# A minibinder against a nucleotidyltransferase domain-containing protein

The target is a nucleotidyltransferase domain-containing protein from the Patescibacteria group.

Target sequence: MDQQTLLSDTPKNLIEKYRKVLKANNVAFDKMIVFGSFAKKTQHMASDLDVCVVSKEFGKDAFAEMIMLAKYAAQVDSLIEPHPYSPQDLADKWDPLAHEIRIHGIIIQ

Starting binder: MSKKDKEKIKKELKKLIKELRKDEEKPYDEFDIPGEVVKKAIELMKEVGEVDEEIANEIVEDVLEDFGFPPQFIELAYRLIRVLLKSQ

Predicted structure:
């Protein structure tokens, strides 16, 4: 029996809403990948929804990119935790988070 | 880092948050605050000569909690600290 969470909607619906907010604000991205506890089915009541946002435009200023994505995520659900990645950075075998995303991530286009 | 140095840094960060909230031209006010606080915290820690991720997390978390920022902002700050220190 799945544990109830504090998310305002299903992960799938939240990702769709998040995609629409990013598009409405002209944020270019290629795909979104759910990872972390929701992808591994280990989530608990307070778990964040970890979302990797892949864009060829990311990787230039990760600090600013994170803040921008967090601002838009909060319009949908403040428990969405976005992570900006370029395709090149996602392929980096020395980045443990990128490795987790590649192994356990669930791609939602 | 000494307790006295931590308190000095926290005091400066609290002053920064108060200044940021007074800026009437800032429509993105609350989500920009963790980033500004993290940048200033690392700058002040460099001045003291001790930059450590766990100490930075402690200092920034305490300050943001004192101003009532919810956990999601604190989690954002942790990630921003990691990014800033990794780029060093």
């Amino acid at each position: 029996m799945d544990q109830q969470t504090l998310l305002s909607d299903t992960p799938k619906n939240l990702i769709e809403k998040y995609r629409k907010v990013l598009k409405a604000n002209n944020v270019a991205f290629d795909k979104m990948i759910v990872f972390g506890s929701f992808a591994k089915k280990t989530q608990h009541m307070a778990s964040d929804l970890d979302v990797c946002v892949v864009s060829k435009e990311f990787g230039k200023d990760a600090f600013a990119e994170m803040i921008m994505l967090a601002k838009y995520a909060a319009q949908v659900d403040s428990l969405i935790e976005p992570h900006p990645y370029s395709p090149q950075d996602l392929a980096d075998k020395w980045d443990p988070l990128a490795h987790e995303i590649r192994i356990h991530g669930i791609i939602i286009q | 880092m000494s307790k006295k140095d931590k308190e000095k840094i926290k005091k400066e960060l609290k002053k920064l948050i108060k200044e940021l909230r007074k800026d009437e031209e800032k429509p993105y006010d609350e989500f920009d605050i963790p980033g500004e606080v993290v940048k200033k915290a690392i700058e002040l820690m460099k001045e003291v000569g001790e930059v450590d991720e766990e100490i930075a997390n402690e200092i920034v978390e305490d300050v943001l909690e004192d101003f009532g920022f919810p956990p999601q902002f604190i989690e954002l700050a942790y990630r921003l600290i990691r990014v800033l220190l990794k780029s060093q």

All structures and effects on binding described here are inferred by computation rather than measured.

## Helix 2 and the target's F63

The first trial changes V to E at position 38, in the binder's helix 2, and predicted affinity decreases sharply. In the starting design, V38 rests against the target's F63; with glutamate, the binder cannot be placed reliably. A carboxylate is probably a poor substitute for a nonpolar side chain beside an aromatic ring. The starting design remains the incumbent.

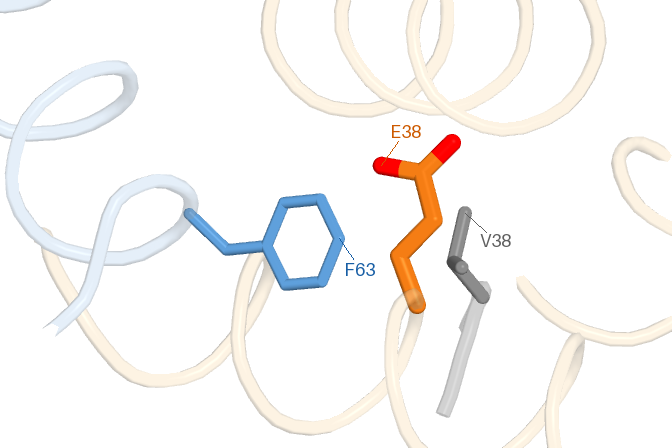
V to E at binder position 38, with the old side chain in gray, the new one in orange and the target's F63 in blue. Only one of the repeated predictions is pictured each time, with dashes for its possible hydrogen bonds; the text follows the consensus of the predictions, so the two can differ.

Next door, K to I at position 39 underperforms badly in silico. K39 also lies against the target's F63, and the variant has no dependable binding mode. Lysine may offer the ring a flexible hydrocarbon stem while keeping its charge in water, which a short, branched isoleucine cannot do.

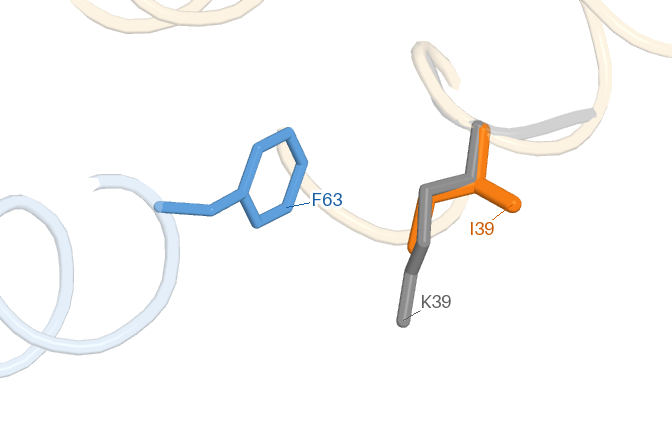
K to I at binder position 39, overlaid on the incumbent's pose, with the target's F63.

## Helices 2 and 4 at the nonpolar patch

Changing L to M at position 80, in helix 4, is predicted to impair binding. L80 nestles among F63, M66 and I67 on a target helix, whereas methionine leaves the binder's placement uncertain. Both side chains are nonpolar, so leucine's shape seems to matter too.

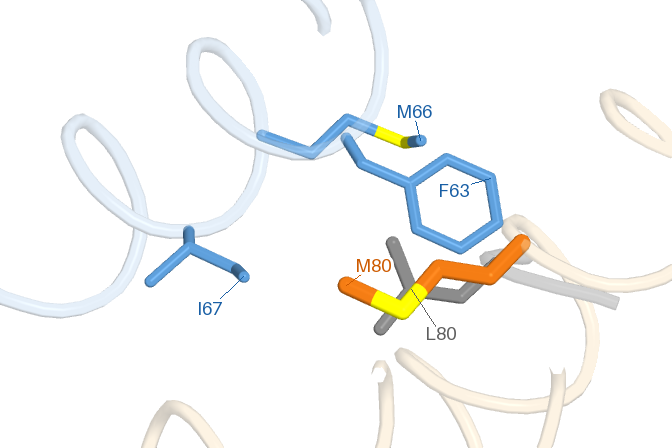
L to M at binder position 80, with the target's F63, M66 and I67.

With V to P at position 38, the modelled interface deteriorates. Valine's contact with the target's F63 disappears, and proline finds no consistent partner. Like the glutamate result, this suggests that covering the ring matters, although proline may also distort helix 2.

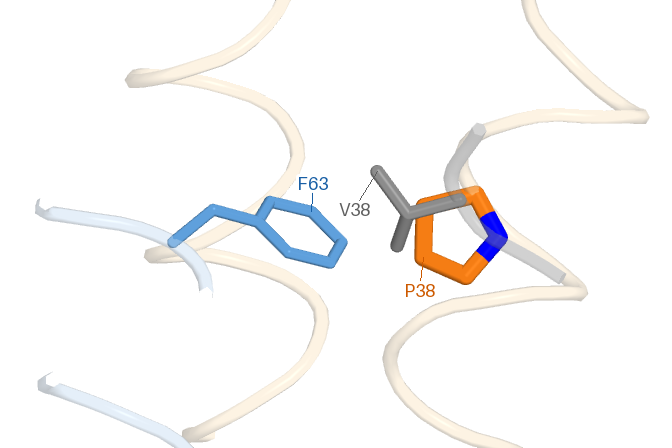
V to P at binder position 38, with the target's F63.

In helix 4, L to V at position 76 causes a large decrease in predicted affinity. L76 contacts the target's A70, and the valine variant gives no trustworthy complex. Alanine projects very little from its helix, so the binder may need leucine's length to meet it.

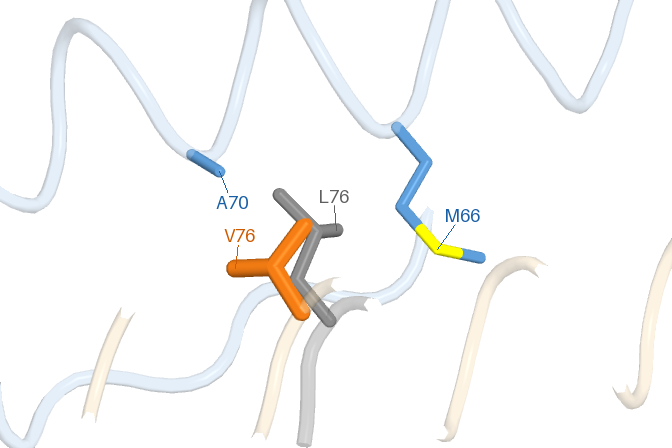
L to V at binder position 76, with the target's M66 and A70.

The change of G to I at position 35, in helix 2, is predicted to impair binding severely. Glycine only grazes the target's F63 and I67, and with isoleucine the docking becomes unreliable. The two helices may approach too closely here to admit a bulky side chain.

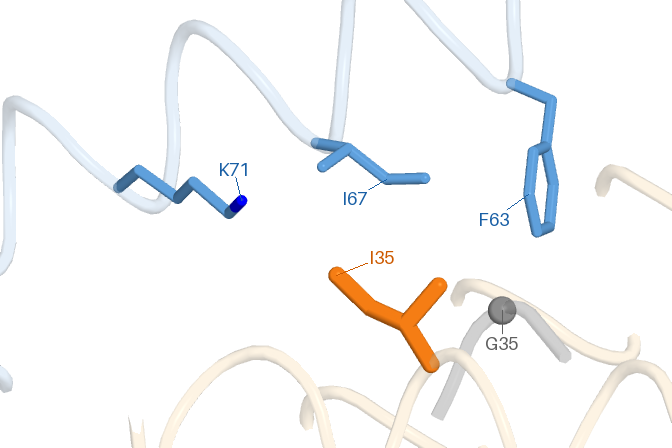
G to I at binder position 35, with the target's F63, I67 and K71.

Back in helix 4, L to K at position 80 underperforms in silico. No well-defined arrangement replaces leucine's fit against the target's F63, M66 and I67. Lysine, like methionine, lacks leucine's branched shape, and burying its charge would presumably carry a cost as well.

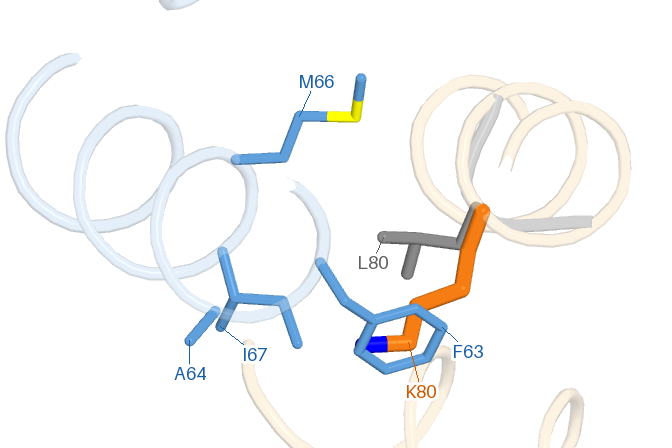
L to K at binder position 80, overlaid on the incumbent's pose, with the target's F63, A64, M66 and I67.

After L to K at position 76, the modelled interface deteriorates greatly. Where leucine meets the target's A70, lysine leaves the complex unresolved. An alanine methyl group offers a charge no compensation, so length without nonpolar character appears insufficient. The starting design is still the incumbent.

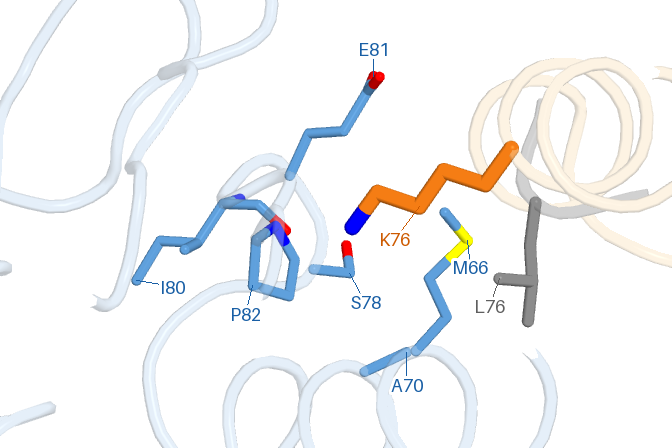
L to K at binder position 76, overlaid on the incumbent's pose, with target residues including M66, A70 and E81.

## Along helix 4, from the acidic pair to F63

With E to K at position 75, predicted affinity increases substantially. E75 sits close to two other negative charges, the target's D48 and E81. Lysine instead lies against D48 and forms a salt bridge with it, while the binder's L76 gains a contact with the target's M66. Turning repulsion into attraction is the likely source of the gain, and this variant becomes the incumbent.

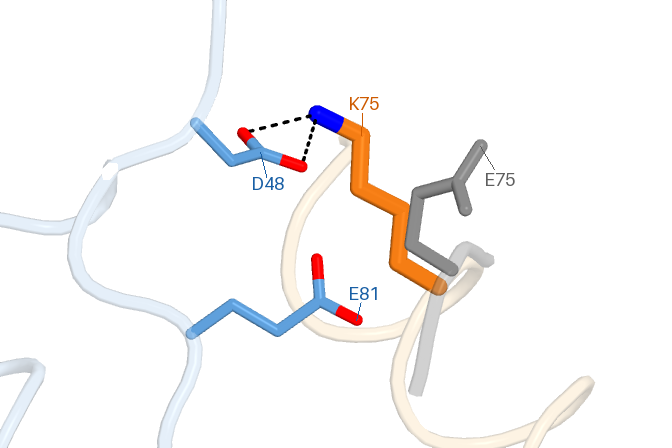
E to K at binder position 75, with the target's D48 and E81.

Farther along the helix, L to V at position 84 leaves predicted affinity about the same. Either residue reaches the target's F63, although in the variant the binder's Q72 loses touch with the target's S78. This position seems to tolerate a shorter nonpolar side chain, but the incumbent keeps L84.

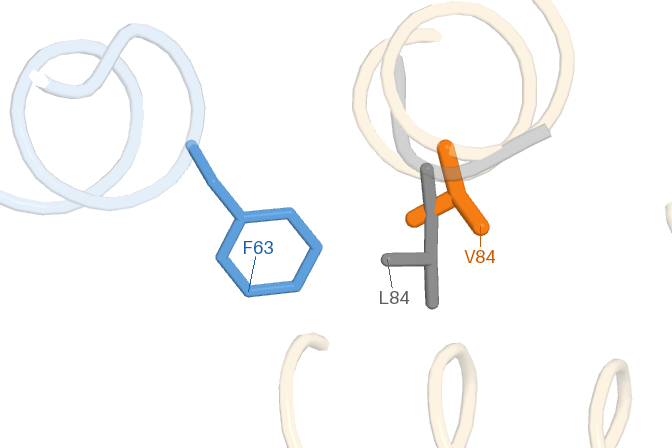
L to V at binder position 84, with the target's F63.

The trial of L to Y at position 80 underperforms by a wide margin in silico. Leucine fits among the target's F63, M66 and I67, but the tyrosine variant cannot be docked with confidence. A large, rigid ring with a hydroxyl probably does not fit the same space.

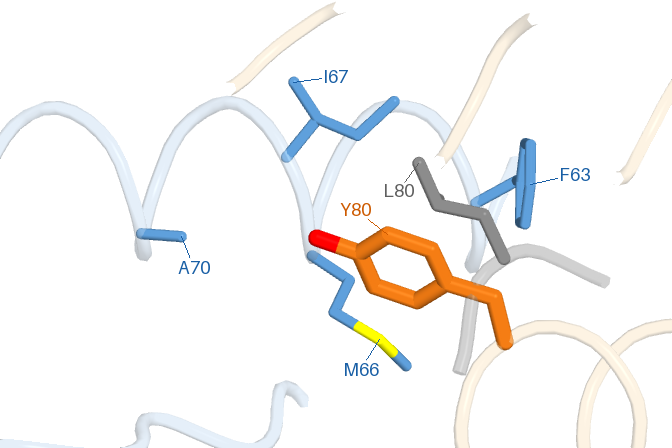
L to Y at binder position 80, with the target's F63, M66, I67 and A70.

Changing L to N at position 76 is predicted to impair binding greatly. In the incumbent, L76 touches both M66 and A70 of the target; with asparagine, no convincing complex emerges. Asparagine branches much as leucine does but is polar. Taken with valine and lysine, it suggests that this site needs both reach and hydrophobicity.

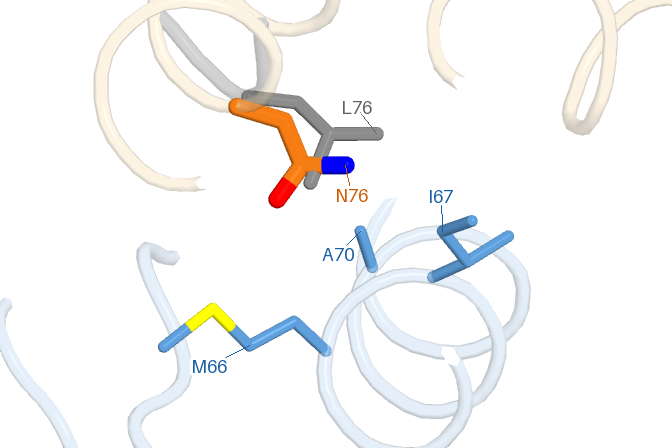
L to N at binder position 76, overlaid on the incumbent's pose, with the target's M66, I67 and A70.

## The periphery and the acidic pair

Early in helix 2, P to A at position 34 outperforms the incumbent in silico. Neither residue makes a lasting contact with the target, so the contacts do not explain the gain. Alanine restores a backbone amide hydrogen and may steady the helix, though that is conjecture. A34 is carried forward alongside K75.

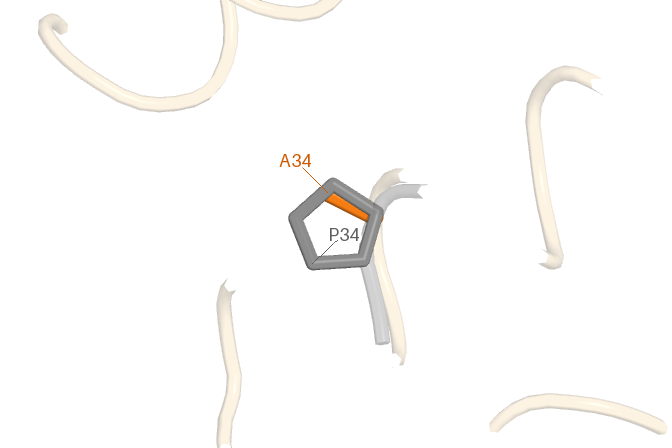
P to A at binder position 34, with no target residue near enough to draw.

With K to R at position 75, the modelled interface improves. In the incumbent, lysine touches the target's D48 and E81 but forms a salt bridge only with D48. Arginine bridges to both, stays against E81 and donates a hydrogen bond to the backbone of the target's S78. Elsewhere, the binder's D29 loses its packing against the target's K71. The broad guanidinium group probably serves several acceptors at once more easily than lysine's amine can. The new incumbent carries A34 and R75.

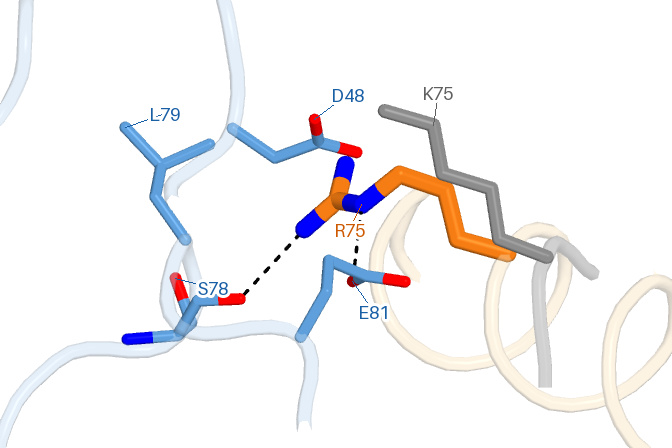
K to R at binder position 75, with the target's D48, S78, L79 and E81.

Nearby in helix 4, F to H at position 73 performs on a par with the incumbent in silico. Neither ring engages the target consistently. The binder's L76 and V83 pick up contacts with the target's M66 that the current incumbent lacks, while the binder's D29 trades its salt bridge with the target's K71 for simple packing. These shifts bring no evident net benefit, and F73 stays.

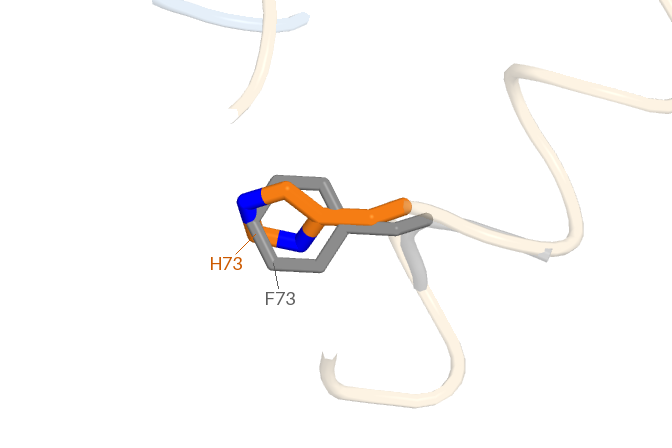
F to H at binder position 73, with no target residue close enough to show.

## The target helix from F63 to K71

For L to E at position 80, predicted affinity decreases steeply. Leucine's contacts with the target's F63, M66 and I67 give way to an ill-defined complex. Stripping water from a carboxylate on this nonpolar surface is likely to be costly, and the whole series at this position points to a close fit for leucine.

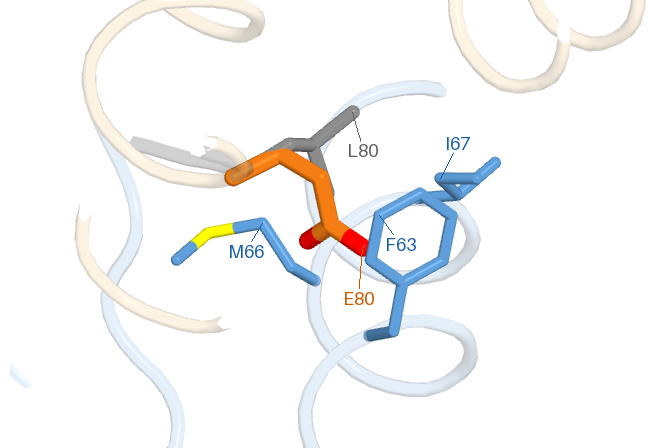
L to E at binder position 80, overlaid on the incumbent's pose, with the target's F63, M66 and I67.

In helix 2, G to Q at position 35 underperforms heavily in silico. Glutamine presses against the target's F63 and I67, which glycine merely brushes, and the binder's L76 gains a contact with I67. The added contacts do not account for the loss. Since isoleucine also fares poorly here, a bulky side chain may crowd the helices, whatever its polarity. G35 is retained.

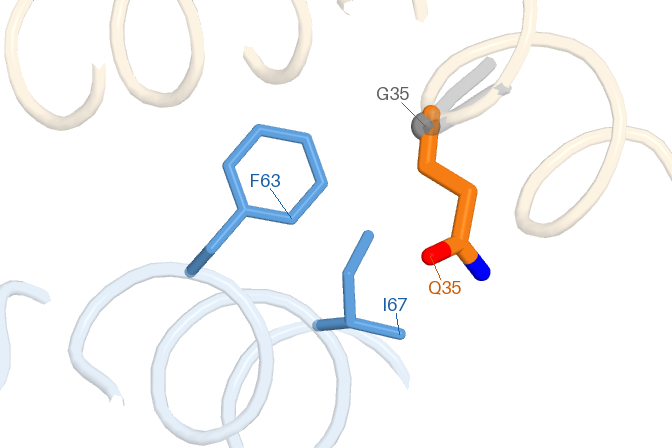
G to Q at binder position 35, with the target's F63 and I67.

A turn earlier, D to K at position 32 is predicted to leave binding essentially unchanged. D32 forms a salt bridge with the target's K71, whereas lysine only skims the target's I67. That bridge apparently contributes little, perhaps because water competes for both charges. The incumbent keeps D32.

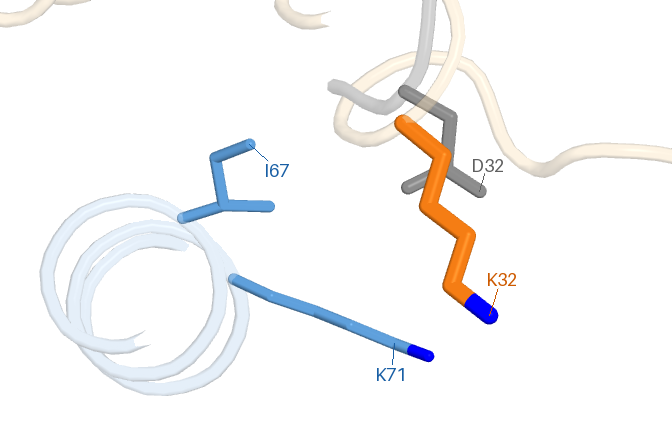
D to K at binder position 32, with the target's I67 and K71.

## The whole interface

The best design differs from the start by P to A at position 34 and E to R at position 75, the latter reached through lysine. It far outperforms the starting design in silico, and its interface is predicted with confidence.

Final binder: MSKKDKEKIKKELKKLIKELRKDEEKPYDEFDIAGEVVKKAIELMKEVGEVDEEIANEIVEDVLEDFGFPPQFIRLAYRLIRVLLKSQ

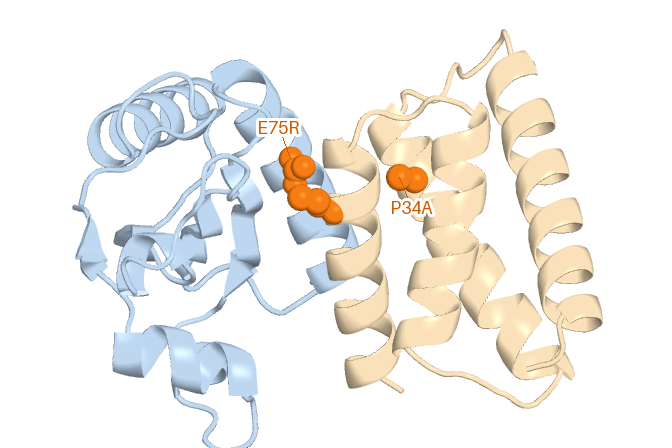
The final complex, with the target in pale blue, the binder in pale orange and the changed side chains, A34 and R75, as orange spheres.

The predictions favor a closely fitted nonpolar surface over the target's F63, M66, I67 and A70. Leucines at binder positions 76 and 80 appear central, outperforming every replacement tried, even nonpolar ones. The binder's V38, K39, V83 and L84 gather around the target's F63. Valine is preferred at 38 and lysine at 39, while 84 accepts leucine or valine. Glycine at 35 seems to leave the necessary clearance, and alanine is favored over proline at 34 without any persistent target contact.

Opposite the target's D48 and E81, the predictions favor positive charge at binder position 75, with arginine ahead of lysine. The binder's R79 also pairs with the target's E81 and hydrogen bonds to the backbone of the target's P82. The binder's F31 covers the target's A70, K71 and A74, and the binder's K86 pairs with the target's D95. No trial tests these three binder residues, and the neutral result at position 32 cautions against assuming that every modelled contact matters.

The changes to avoid, on these predictions, are an acid at binder position 75, a charge at 38, 76 or 80, proline at 38, isoleucine at 39, a shorter or polar side chain at 76, and added bulk at 35 or 80.